Mutating a minibinder against a DUF7455 domain-containing protein

The target is a DUF7455 domain-containing protein from Actinomycetes.

Target sequence: MTTLTEETTRSTFTAADRCDACGAQAYVRVDMEAGQLMFCAHHARKFSSKISEVALSVIDETEMVAR

Starting binder sequence: GSKKRKFSIEEIAKKAAKFFKILKKAGSGDRAAEELAKETFYEMLGSRGVSKEKAEKLLEEKIEELKKADDEEAATRIFRRILRKLL

In silico complex, binder last:
């Protein structure tokens, strides 16, 4: 029941943020000591185990993709 | 196809430069990060038909030149050159 119009939820990701593995829109950002990688929902899921091992923090907005 | 998009050489080069920055910082001290970055890079190159083995060999051959790159633009230029030879 929030606001009705396109309450464009403020996403951390813009259209310019692309999956580093395939180029699709990114919805996950993994921050590591060595740097940062971004992934679409698919590759974030594919690499989820490794991401958990390396990430200092993760921004995961995949719930915003479709539902 | 209907959904697949080929990475352009420029797109690959820019993303590879980003991946390379991770490799330089990870070095031998953070193998998990190094491995994730490498696997991401190989997935990207695989979409252009480059085998994982070929990508690994090329990276190893060029790693010293890439280490000399001081910023992402220099690394992008090096990757663009490499990709032209792969493709």
């Amino acid at each position: 029941m929030t606001t009705l119009t396109e309450e464009t939820t403020r996403s951390t990701f813009t259209a310019a943020d692309r999956c580093d593995a395939c180029g699709a829109q990114a919805y996950v950002r993994v921050d590591m000591e060595a740097g940062q990688l971004m992934f679409c929902a698919h590759h974030a899921r594919k690499f989820s185990s490794k991401i958990s091992e390396v990430a200092l923090s993760v921004i995961d907005e995949t719930e915003m993709v479709a539902r | 196809g209907s959904k697949k998009r080929k990475f352009s050489i420029e797109e690959i080069a820019k993303k590879a430069a980003k991946f390379f920055k991770i490799l330089k910082k990870a070095g031998s001290g953070d193998r998990a990060a190094e491995e994730l970055a490498k696997e991401t890079f190989y997935e990207m190159l695989g979409s252009r038909g480059v085998s994982k083995e070929k990508a690994e060999k090329l990276l190893e051959e060029k790693i010293e030149e890439l280490k000399k790159a001081d910023d992402e633009e220099a690394a992008t230029r090096i990757f663009r050159r490499i990709l032209r030879k792969l493709l």

All structures and binding effects described here are computed predictions, not measurements.

The binder's loop residue Phe7 rests on target Cys22 and Gly23. In helix 2, Glu39 grazes target Phe47, while Glu43 hydrogen-bonds to target His43 and salt-bridges target Lys46. After Phe7→Tyr, Glu39→Lys and Glu43→Asp, how well does this candidate bind?

Prediction: Probably about as well as before, so the parent sequence, the best design so far, stays. Tyr7 hydrogen-bonds to the target's Gly23 backbone and Lys39 packs against target Phe47. The shorter Asp43 keeps both polar links but loses packing, perhaps cancelling those gains.

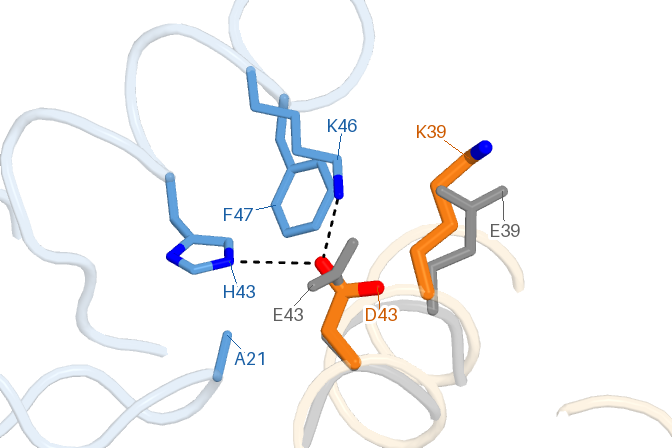
Glu43→Asp and Glu39→Lys near target Ala21, His43, Lys46 and Phe47, with old side chains gray, new ones orange and target residues blue. Throughout, dashed lines are the polar contacts of just the one model drawn; the text goes by what most predictions agree on, which may be fewer bonds.

In helix 2, Ala33 brushes target Met32 and Val54, and Glu39 brushes target Phe47. With Ala33→Leu and Glu39→Asp, is binding tightened or loosened?

Prediction: Seemingly neither, and the parent stays. Leu33 reaches target Met32 and Asp39 salt-bridges target Lys50, but binder Ile22 loses target Met32, suggesting an even trade.

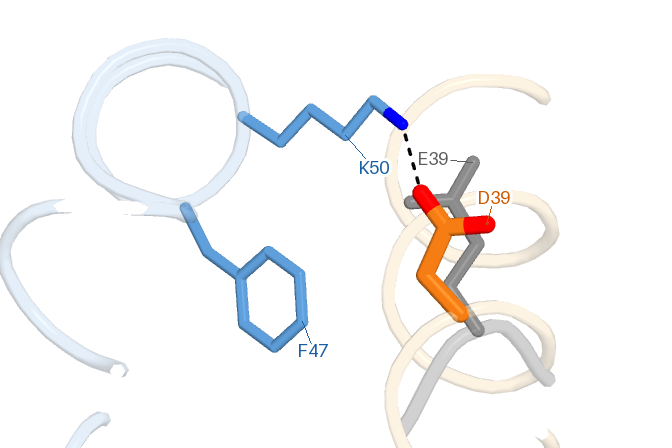
Glu39→Asp beside target Phe47 and Lys50.

Loop residue Arg5 has no lasting target contact, Lys18 in helix 1 salt-bridges target Asp20, and Thr40 in helix 2 touches target Asp20, Ala21 and Phe39. Does combining Arg5→Tyr, Lys18→Arg and Thr40→Met improve, impair or maintain binding?

Prediction: It likely improves binding, and this becomes the parent sequence. Tyr5 meets target Gly23, Arg18 has no steady partner, and Met40 extends to target Leu37 and Phe47. Flexible methionine may fill this hydrophobic patch better, though no mutation is tested alone.

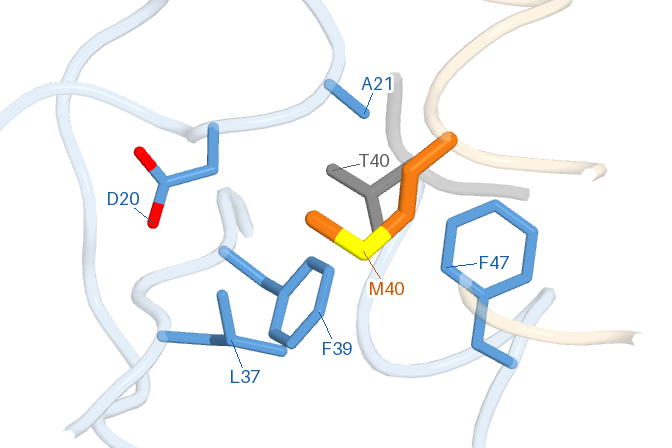
Thr40→Met among target Asp20, Ala21, Leu37, Phe39 and Phe47.

Glu35 in helix 2 lies against target Lys50. Would Glu35→Arg help or hurt the interaction?

Prediction: It is expected to hurt and is dropped. Arg35 gains a salt bridge to target Glu53, but replacing a negative charge with a bulky positive group beside target Lys50 may cost more.

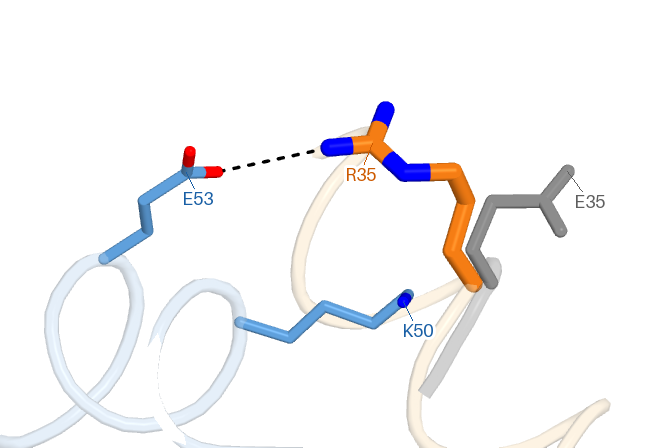
Glu35→Arg beside target Lys50 and Glu53.

Glu35 touches target Lys50, and its neighbor Leu36 nestles against target Phe47 and Lys50. Is a candidate with Glu35→Asp and Leu36→Ala likely to gain or lose affinity?

Prediction: Likely to lose a great deal, and both are discarded. No reliable bound arrangement emerges. Removing leucine's hydrophobic bulk is a plausible cause, although Asp35 may contribute.

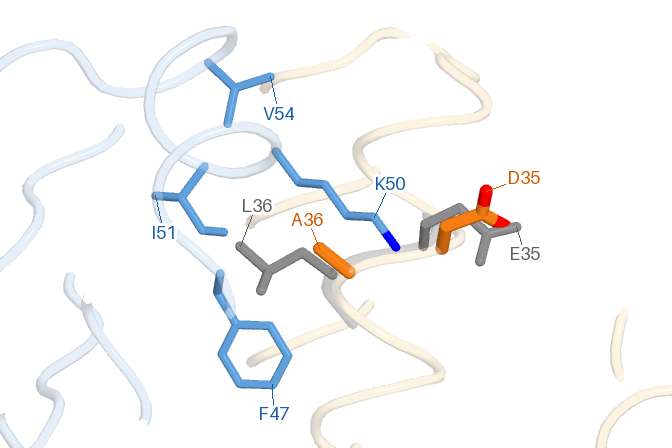
Leu36→Ala and Glu35→Asp with target Phe47, Lys50, Ile51 and Val54.

Neither Lys21 in helix 1 nor Phe79 in helix 4 steadily touches the target. Are Lys21→Met and Phe79→Tyr worth making?

Prediction: Probably, yes. A gain in binding is predicted, and both join the parent sequence. Neither new residue engages the target, so contacts do not explain the gain.

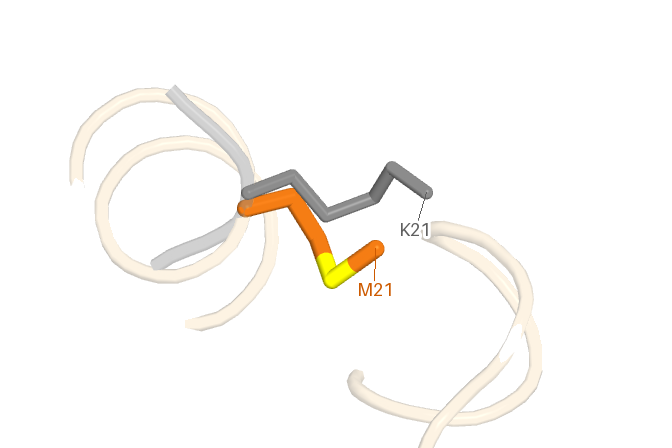
Lys21→Met, with no target residue close enough to draw.

Leu23 in helix 1 now contacts target Met32, Leu37 and Val54. After Leu23→Ala, how well does the binder bind?

Prediction: Probably better than before, and the mutation is kept. Ala23 gives up those contacts, while binder Glu43 gains packing against target Lys46. Less bulk may let the helices settle more comfortably.

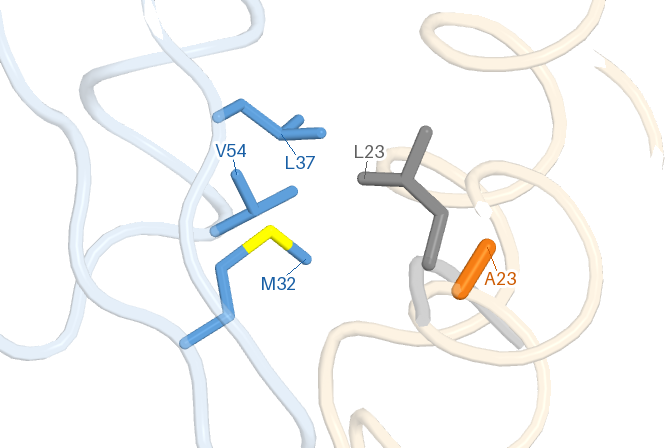
Leu23→Ala near target Met32, Leu37 and Val54.

In the current parent, Arg18 salt-bridges target Asp20 and hydrogen-bonds to the target's Gln36 backbone. Ala32 in helix 2 touches target Glu53. With Arg18→Lys and Ala32→Pro, is binding tightened or loosened?

Prediction: Greatly loosened, by the look of it, so neither is kept. Lys18 only skims target Gln36, while Pro32 still meets target Glu53. Lost polar links, proline straining the helix, or both could be responsible.

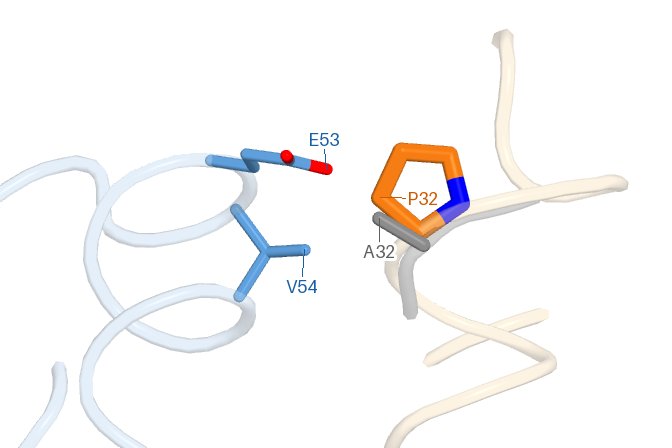
Ala32→Pro beside target Glu53 and Val54.

In helix 1, Lys15 salt-bridges target Asp20 and Lys25 touches target Ala34. Glu35 lies against target Lys50. Do Lys15→Asn, Lys25→Thr and Glu35→Lys improve, impair or maintain binding?

Prediction: They likely maintain it, and the parent stays. Asn15 lets go of the target, while Thr25 and Lys35 keep the old contacts. The Lys15 bridge may be dispensable, and charge alone may not explain the setback with Arg35.

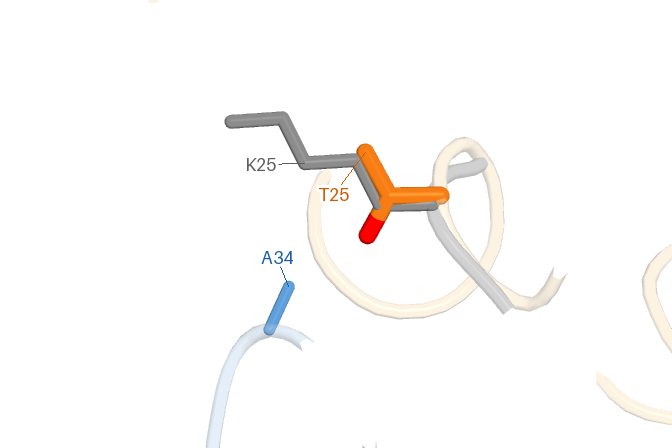
Lys25→Thr beside target Ala34.

Along helix 2, Ala32 touches target Glu53, Glu39 touches target Phe47, and Glu43 bonds with target His43 and Lys46. Would Ala32→Leu, Glu39→Phe and Glu43→Ala help or hurt?

Prediction: They are expected to hurt badly and are dropped. The binder cannot be placed on the target with confidence. Alanine cannot make Glu43's polar links, a plausible cause, though the two bulkier residues may also interfere.

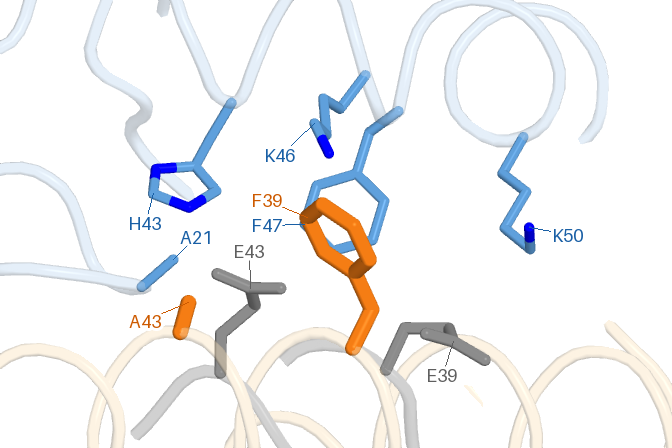
Glu43→Ala and Glu39→Phe with target Ala21, His43, Lys46, Phe47 and Lys50.

Binder Ala32 contacts only target Glu53. Is the Ala32→Met candidate likely to gain or lose affinity?

Prediction: Likely neither; affinity probably holds, and the parent is unchanged. The methionine also reaches target Lys50 and Val54, but covering this largely charged surface may offer little.

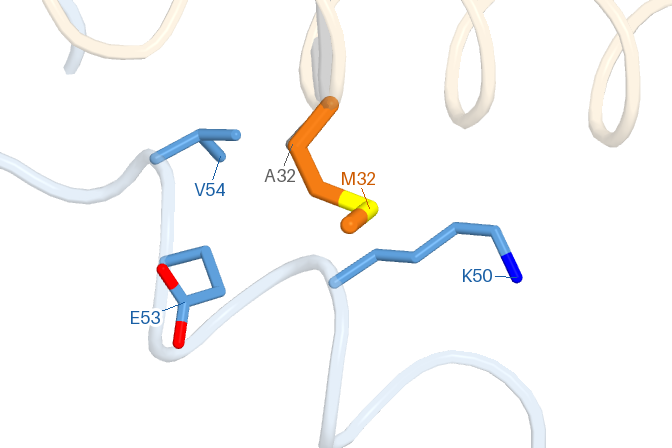
Ala32→Met against target Lys50, Glu53 and Val54.

Loop residue Tyr5 rests on target Gly23, and Phe19 in helix 1 on target Asp20 and Leu37. Are Tyr5→Lys and Phe19→Tyr worth making?

Prediction: Not for binding; no change is expected, and neither is adopted. Lys5 makes a backbone hydrogen bond with target Cys22, and Tyr19 hydrogen-bonds to target Asp20. Binder Lys15 loses its bridge to that aspartate, possibly offsetting the additions.

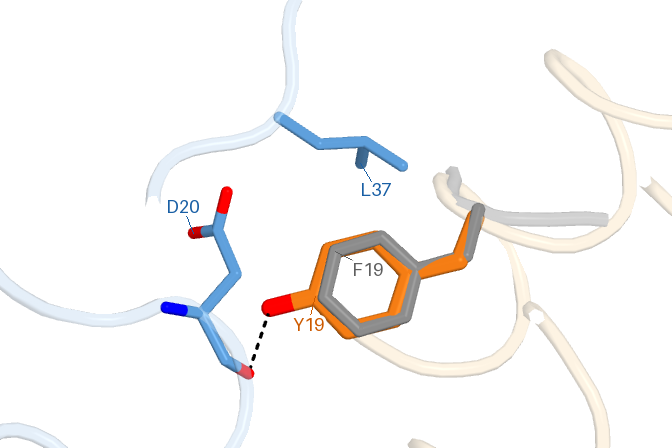
Phe19→Tyr beside target Asp20 and Leu37.

Met44 in helix 2 leans on target Ala21. After Met44→Val, how well does the binder bind?

Prediction: Probably less well than before, so methionine stays. Val44 still touches target Ala21, while binder Lys15 loses packing against target Asp20. Short, beta-branched valine may suit both the helix and this contact less well.

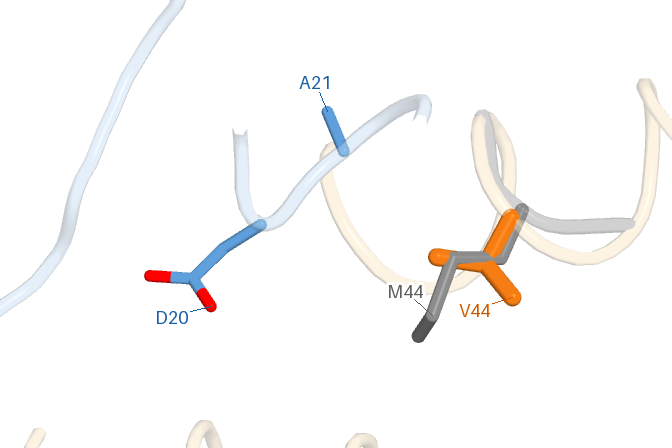
Met44→Val near target Asp20 and Ala21.

Ala33 sits against target Val54, and Glu43 contacts target Ala21, His43 and Lys46. With Ala33→Trp and Glu43→Asp, is binding tightened or loosened?

Prediction: Much loosened, by the look of it, and both are rejected. Trp33 hardly reaches target Val54, and Asp43 keeps its polar links but loses packing. Since an earlier combination tolerates Asp43, an oversized tryptophan is the likelier culprit.

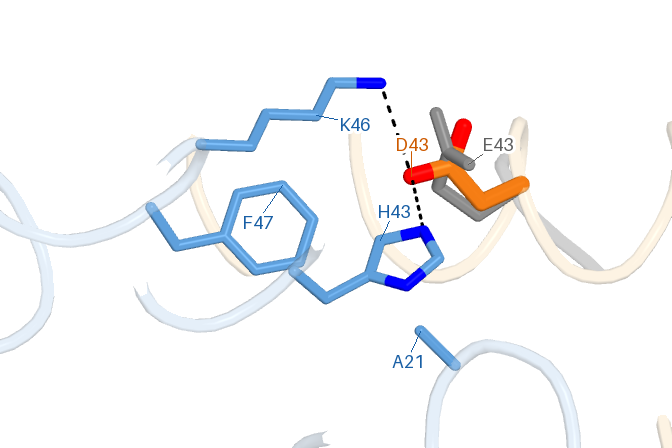
Glu43→Asp near target Ala21, His43, Lys46 and Phe47.

Ile22 in helix 1 covers target Met32, Ala34 and Gly35, and Glu35 touches target Lys50. Do Ile22→Asn and Glu35→Asp improve, impair or maintain binding?

Prediction: They likely impair it, and the parent stands. Asn22 hydrogen-bonds to the target's Ala34 backbone but covers less, and binder Arg18 loses its bond to target Gln36. Asp35 keeps its contact, so lost hydrophobic packing may matter more.

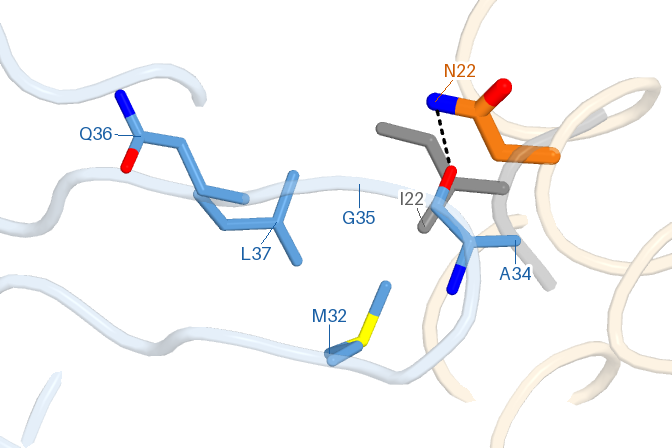
Ile22→Asn with target Met32, Ala34, Gly35, Gln36 and Leu37.

Loop residue Ser2 has no stable target contact, while Phe19 touches target Asp20 and Leu37. Would Ser2→Pro and Phe19→Asn help or hurt?

Prediction: They are expected to help, and both are kept. Pro2 remains unengaged and Asn19 retains only target Leu37. Binder Met40 now touches target Ala21, and binder Met44 forms a backbone hydrogen bond with that alanine. A smaller residue 19 may allow closer seating, though its effect is not isolated.

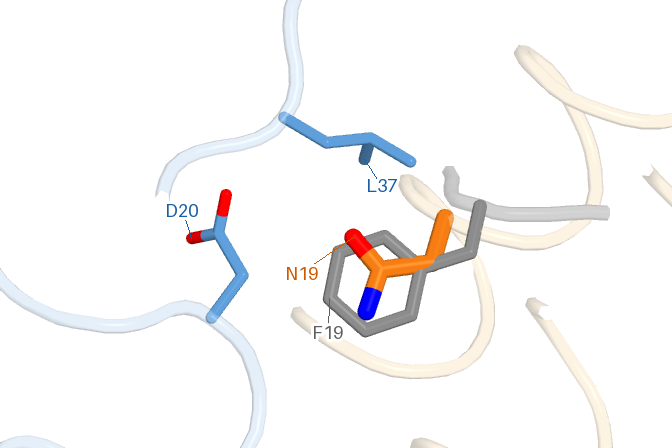
Phe19→Asn beside target Asp20 and Leu37.

This candidate is the best overall, with a confidently modelled interface and far better predicted binding than the start. It carries Ser2→Pro, Arg5→Tyr, Lys18→Arg, Phe19→Asn, Lys21→Met, Leu23→Ala, Thr40→Met and Phe79→Tyr.

Final binder sequence: GPKKYKFSIEEIAKKAARNFMIAKKAGSGDRAAEELAKEMFYEMLGSRGVSKEKAEKLLEEKIEELKKADDEEAATRIYRRILRKLL

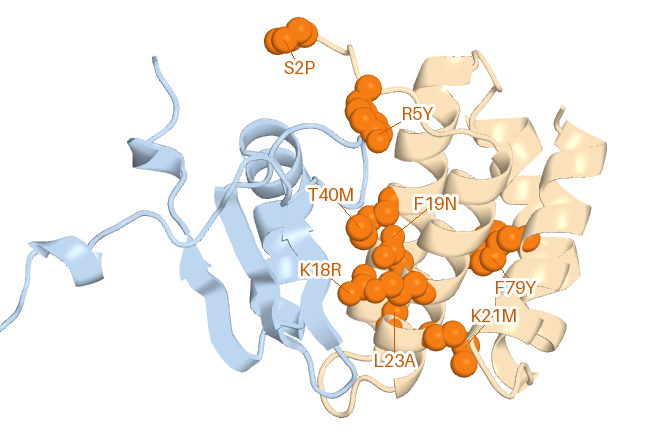
The final complex, with the target pale blue, the binder pale orange and side chains that differ from the start as orange spheres.

The predictions favor a hydrophobic center, with binder Leu36 and Met40 against target Phe39 and Phe47, flanked by binder Ile22 on target Met32 and binder Met44 on target Ala21. Around it they favor complementary charges: an acid at binder position 43 facing target His43 and Lys46, and arginine at binder position 18 reaching target Asp20 and the Gln36 backbone. Smaller side chains appear to suit binder positions 19 and 23, and extra contacts alone do not guarantee a predicted gain.

In the binder, the predictions disfavor Arg35 and Val44. They also caution against Asn22, Pro32, Trp33, Ala36 and Ala43, although each of these appears only alongside other mutations.